Designing a minibinder against a bacterial ferredoxin domain

A methionine sits beside a cysteine-rich loop on our target, a 2Fe-2S ferredoxin-type domain-containing protein from Alphaproteobacteria, offering a greasy handle near a run of acidic residues. Every structure and outcome here is computed, and nothing has been measured.

The target sequence is: MTDLAVPEANVHSEAFGPAAMKAEPAVGPVAAPSSPAVTPAATTITFSTSGKSAPLQLDETVLDAADAAGVNIPSSCRSGICGMCTTHLQQGEVTMAVEDGLDPADKAKGFILACQAKTTGGPLVVEA

The starting binder, 64 residues long, is: PPNPKPKTRRDQLENIIVDIREMRRRGRALRAKVRRGGATRDDIEHFIRKRRRFLAFVIRFLLN

Predicted structure:
């Protein structure tokens, strides 16, 4: 006989304010405004030779982050064709929209074009 | 961004001139490293490949 299990609904009154079952994960503090704009996720880039590091947005190039951090990486074209910004990627993964200035032998050895390279989402370490 | 793409032929030429000087500086540094016995074959081959691609770009720029 299990008919006397009074629904716990009647027992809710033992706790002050069982109202929390409504989903308000709002943690009291003033609302985060109706929503933060979806901002690009950020990660970190480390320049291993200079010892500097900086935030790196998913929509930034390695060269942009280097410029902001005061790390000098040469670039004549900034369009991926001249090869001056070739830099060794020691850790992480990137995409490059244009690779014309990057010799395949250098790509195989882990070099990237800093002016084209954007992180795939993780942190990067580059030799600069 | 602090380092935008060059917008004019003159702007691109200015960047090329700066980078020619930088390539020369790196060549001197590599030569010094070779004299000290510290340069690897990969160091030398990487510099040569990079210089070749940069010079090819400069030549194409000047011919257009």
């Amino acid at each position: 006989m299990t008919d006397l299990a009074v629904p716990e609904a009647n027992v809710h009154s033992e706790a002050f304010g069982p109202a929390a079952m409504k989903a308000e994960p709002a943690v009291g503090p003033v609302a985060a405004p109706s929503s933060p704009a979806v901002t690009p996720a950020a990660t970190t880039i480390t320049f291993s030779t200079s010892g500097k590091s900086a935030p790196l947005q998913l929509d930034e190039t390695v060269l942009d982050a280097a410029d902001a951090a005061g790390v000098n990486i040469p670039s004549s074209c900034r369009s991926g064709i001249c090869g001056m910004c070739t830099t060794h990627l020691q850790q992480g993964e990137v995409t490059m929209a244009v690779e014309d200035g990057l010799d395949p032998a250098d790509k195989a050895k882990g070099f990237i074009l800093a002016c084209q390279a954007k992180t795939t989402g993780g942190p990067l370490v580059v030799e600069a | 961004p602090p380092n935008p793409k060059p917008k004019t032929r003159r702007d691109q030429l200015e960047n090329i001139i700066v980078d020619i000087r930088e390539m020369r500086r790196r060549g001197r540094a590599l030569r010094a490293k070779v004299r000290r016995g510290g340069a690897t074959r990969d160091d030398i081959e990487h510099f040569i490949r990079k210089r070749r691609r940069f010079l090819a770009f400069v030549i194409r720029f000047l011919l257009n």

The binder has an opening loop and two helices. The loop touches the target's Arg78, the first helix meets Ser76 and Met84, and the second runs from Cys77 across Met84 to Asp103, Asp106 and Lys109. Each mutant is made from, and compared with, the best design so far. Mutations always refer to the binder.

What do N3P, N15D and H46R do together? Asn3 hydrogen-bonds through backbone to the target's Arg78, Asn15 grazes Ser76, and His46 rests on Thr86 and Phe111 while hydrogen-bonding to Asp106. Predicted binding is reduced. The mutant has no reliable placement, and the three mutations cannot be judged separately.

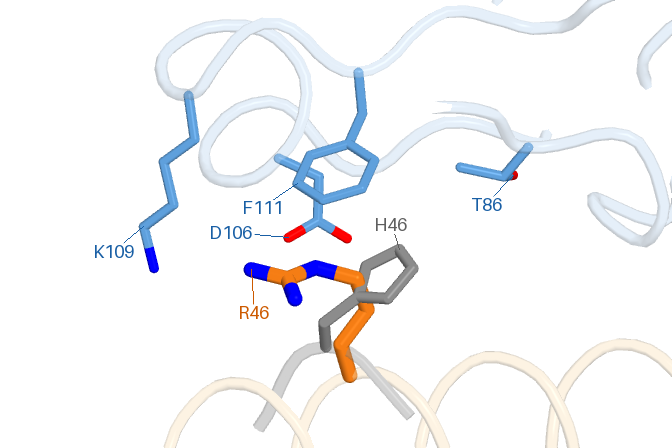
H46R near the target's Thr86, Asp106, Lys109 and Phe111, with the old side chain gray, the new one orange and target residues blue. Only one of the repeated predictions is pictured each time, with dashes for its possible hydrogen bonds; a bond that most other predictions lack is treated as absent in the text.

How does M23Y fare? Met23, in the first helix, lies against the target's Met84. The calculation strongly disfavors the swap and finds no dependable pose. A rigid aromatic ring may not fit where a flexible methionine does.

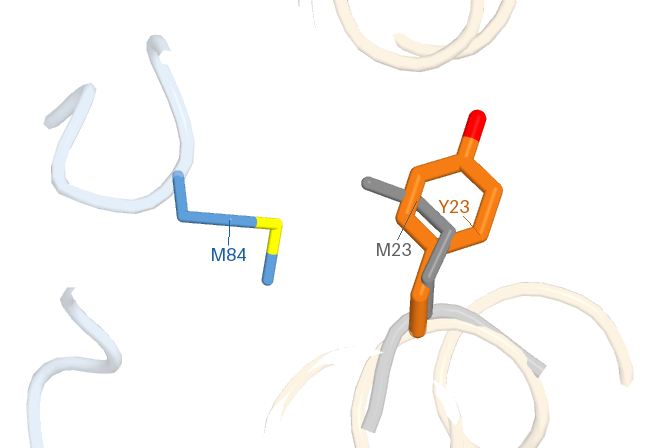
M23Y beside the target's Met84, overlaid on the earlier pose.

What about P4Q, in the opening loop? Pro4 only brushes the target's Arg78. Predicted binding is essentially unchanged. Gln4 makes the same glancing contact, and the binder's Lys50 loses touch with Gly83, so the proline ring seems dispensable.

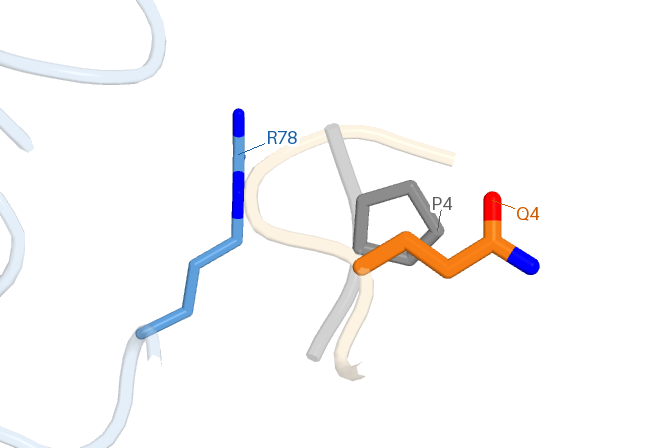
P4Q near the target's Arg78.

What happens when Q12N shortens a first-helix side chain? Gln12 just reaches the target's Ser76 and Cys77. This mutant is disfavored, and its position on the target becomes uncertain. With one carbon fewer, asparagine may fall short of the loop.

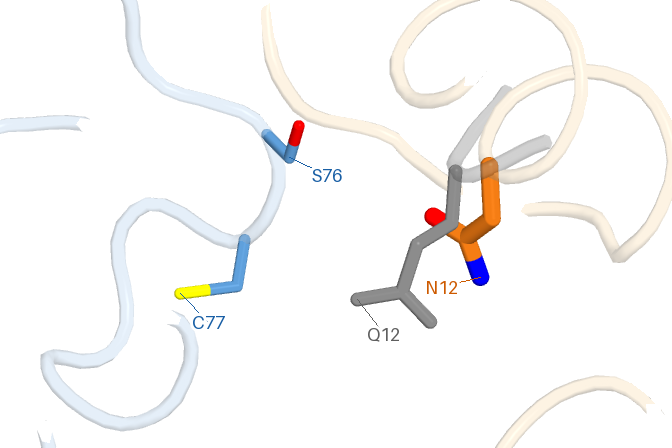
Q12N near the target's Ser76 and Cys77.

How does the second helix respond to R49L, K50N and R53E? Arg49 forms a salt bridge with the target's Asp106, Lys50 hydrogen-bonds to the backbone of Met84 and Thr86, and Arg53 pairs with Asp103. Predicted binding is sharply reduced, with no convincing complex. Removing three positive charges and adding a negative one beside an acidic patch is the likely cause, though each mutation's share is unknown.

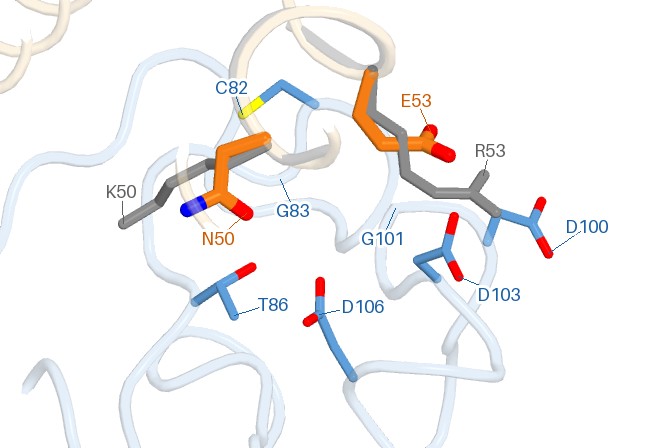
K50N and R53E, overlaid on the earlier pose, with target residues including Thr86, Asp100, Asp103 and Asp106.

What does a charge do at position 4, with P4K? Pro4 still has only its light contact with the target's Arg78. Predicted binding is improved, making this the best design so far. Lys4 also just skims Arg78, and Lys50 leaves Gly83 as it did with glutamine, so the contacts do not explain the gain. Extra positive charge might suit an acidic target.

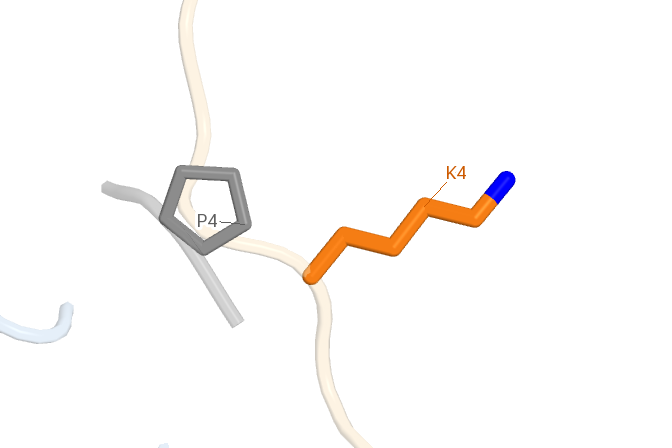
P4K, with the old binder laid onto the new pose and no target residue close enough to draw.

With Lys4 in place, what comes of D42E, H46R and R60P? Asp42 forms a salt bridge with the target's Lys109, His46 touches Asp106 and Phe111, and Arg60 has no lasting contact. The trio is heavily disfavored and yields no trustworthy pose. Proline can break a helix, but the other two mutations disturb direct contacts, so any could be responsible.

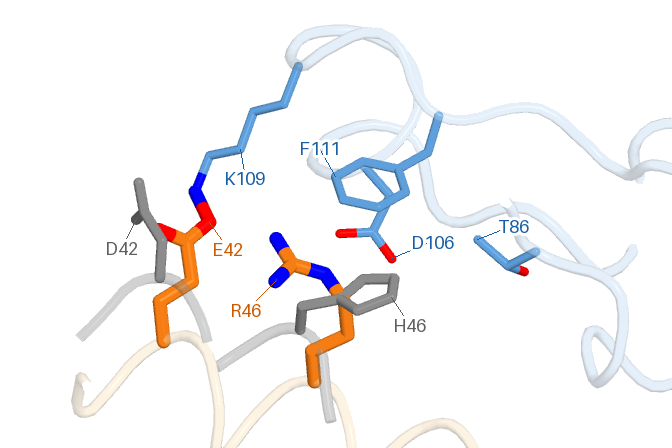
H46R and D42E with the target's Thr86, Asp106, Lys109 and Phe111.

What does N3T do alone? Asn3 has its backbone hydrogen bond with the target's Arg78. Predicted binding is reduced. Thr3 merely leans on Arg78, while the binder's Lys50 regains Gly83 and Arg49 stops packing against Asp106. The missing hydrogen bond may matter in this arrangement of the loop.

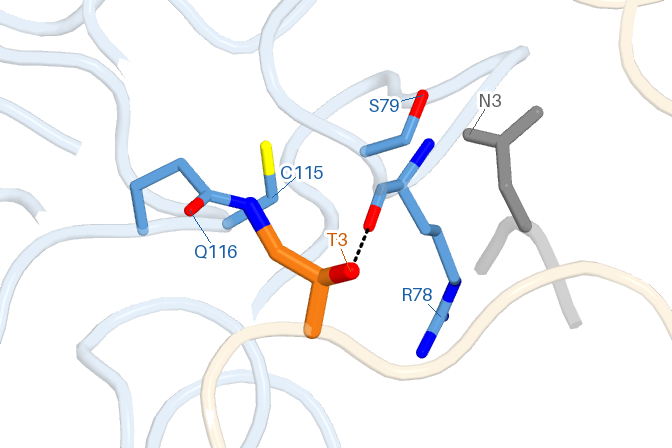
N3T near the target's Arg78, Ser79, Cys115 and Gln116, with the old binder laid onto the new pose.

Where do P6I, N15F and R49Q lead? Pro6 grazes the target's Ser76 and Cys77, Asn15 now hydrogen-bonds to Ser76, and Arg49 pairs with Asp106. The calculation disfavors them by a wide margin and cannot place the binder with confidence. Phenylalanine has no side-chain hydrogen bonds to offer and glutamine has no charge, two plausible but inseparable costs.

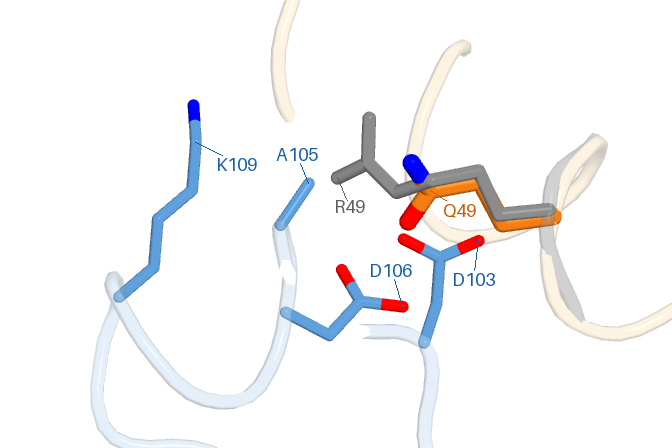
R49Q, overlaid on the earlier pose, with the target's Asp103, Ala105, Asp106 and Lys109.

What is the effect of H46K? His46 hydrogen-bonds to the target's Asp106 and sits against Phe111. Predicted binding is greatly reduced, and no clear pose emerges. Lysine could in principle pair with the aspartate, but it lacks the compact ring that seems to suit this spot.

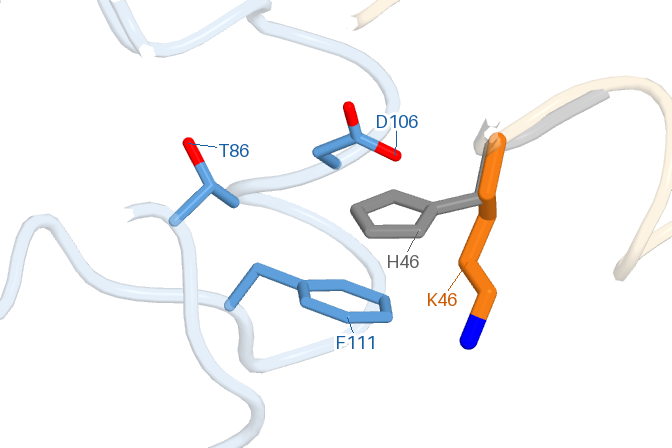
H46K, overlaid on the earlier pose, with the target's Thr86, Asp106 and Phe111.

And H46R by itself? It replaces the same ring between the target's Asp106 and Phe111. This too is strongly disfavored, leaving the binder without a settled position. Both long, positive side chains fare badly, suggesting that shape matters more than charge here. H46R alone could account for the two earlier combinations containing it.

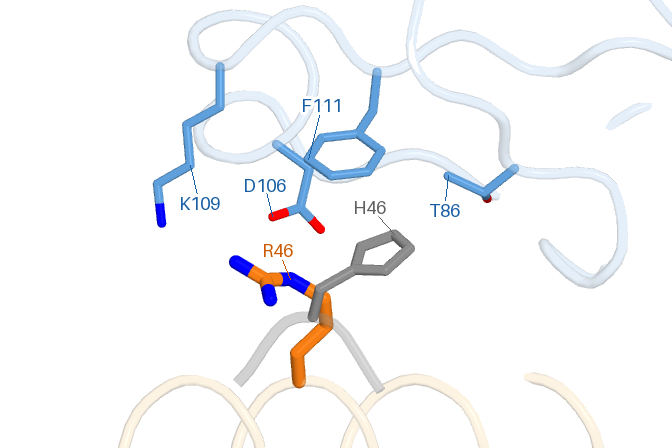
H46R with the target's Thr86, Asp106, Lys109 and Phe111.

How does an aromatic ring fare with Q12F? Gln12 makes only faint contact with the target's Ser76 and Cys77. Predicted binding is greatly improved, and Phe12 joins Lys4 in the best design so far. The ring packs against Cys77, although the binder's Glu22 lets go of Pro74. A large nonpolar face probably covers the cysteine better than either glutamine or the shorter asparagine.

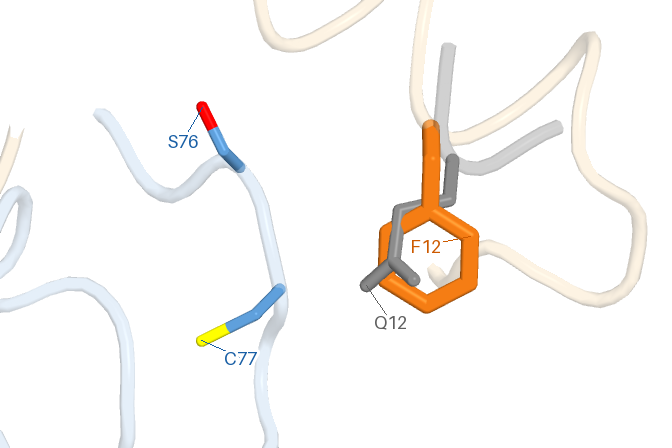
Q12F beside the target's Ser76 and Cys77.

What follows from R52A in the second helix? Arg52 forms a salt bridge with the target's Asp103. Predicted binding stays about the same, and the mutation is not kept. Ala52 makes no stable contact, so the bridge looks redundant, perhaps because the binder's Arg53 also serves that aspartate.

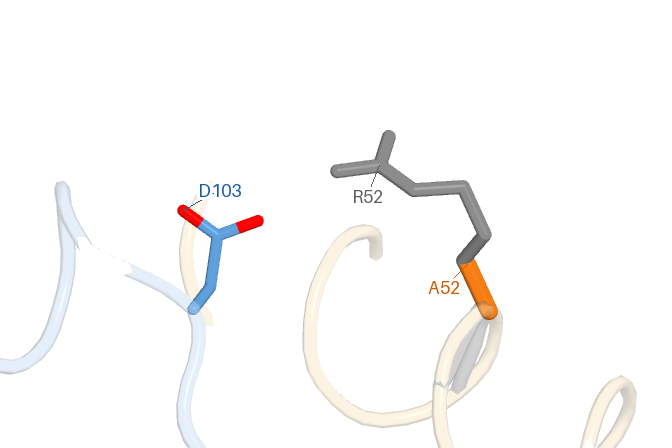
R52A near the target's Asp103.

What about R26G in the first helix? Arg26 by now scarcely meets the target's Pro74. The result is a large reduction in predicted binding. Gly26 has no persistent contact, the binder's Glu22 slips off Met84, and Asp19 gains packing on Ser76. Glycine may loosen the helix and shift its neighbors.

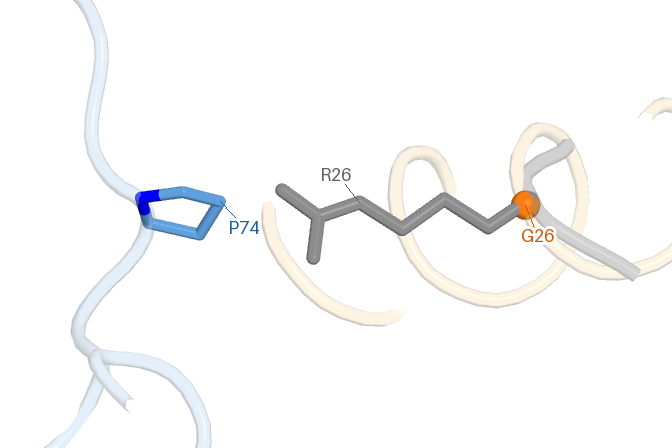
R26G near the target's Pro74.

How does R26Y compare? It replaces the same arginine at the edge of the target's Pro74. The calculation again strongly disfavors the mutant, this time without a credible pose. Since both tiny and bulky replacements suffer, arginine's charge or helix-friendly character may count for more than its slight contact.

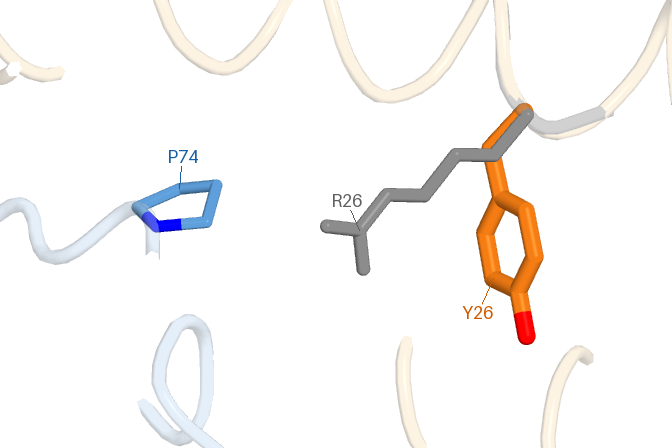
R26Y near the target's Pro74, overlaid on the earlier pose.

What do N3T, V18I and F54Y make of this design? Asn3 now lies on the target's Pro74 and Ser75, hydrogen-bonding to the latter's backbone. Val18 has no regular contact, and Phe54 packs on Met84 and shares a backbone hydrogen bond with Cys82. Predicted binding is improved, and all three are kept. Thr3 retains the Ser75 bond, Ile18 stays out of the interface, and Tyr54 hydrogen-bonds to Ser76 while packing on Ser76, Cys82 and Met84. The new hydroxyl is a tempting explanation, but no mutant isolates it, and N3T alone was disfavored in an earlier setting.

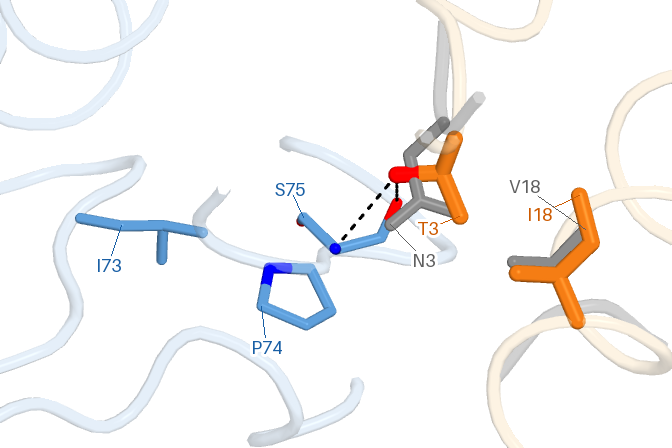
N3T and V18I with the target's Ile73, Pro74 and Ser75.

This mutant is the best overall, carrying N3T, P4K, Q12F, V18I and F54Y. Its modelled interface is confident, and its predicted binding is greatly improved over the start.

Its sequence is: PPTKKPKTRRDFLENIIIDIREMRRRGRALRAKVRRGGATRDDIEHFIRKRRRYLAFVIRFLLN

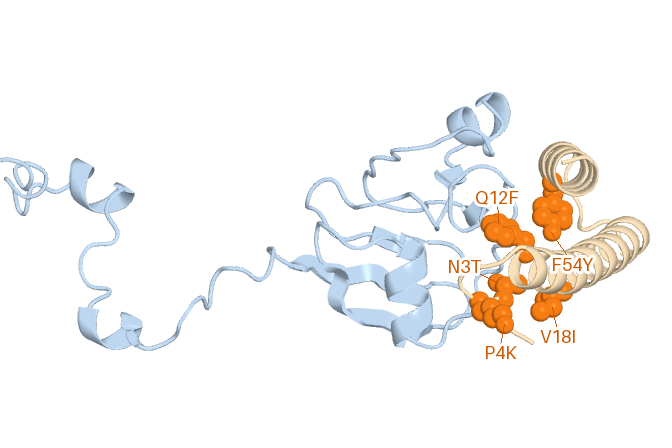
The final complex, with the target pale blue, the binder pale orange and side chains that differ from the start as orange spheres.

The predictions favor a binder that covers the cysteine loop with nonpolar side chains: Phe12 and Phe57 on the target's Cys77, and Met23 and an aromatic residue at 54 on Met84. The binder's Asn15 and Asp19 supply hydrogen bonds to Ser76. Along the second helix, Arg49 and Arg53 answer the target's Asp106 and Asp103, Lys50 holds the backbone of Met84 and Thr86, and Asp42 meets Lys109, though none of these four was changed alone.

The calculation also prefers lysine at binder position 4, histidine at 46 and arginine at 26, while Arg52 is expendable. It argues against long positive side chains at 46, tyrosine at 23, glycine or tyrosine at 26, asparagine at 12, and stripping the positive charges from positions 49, 50 and 53 together.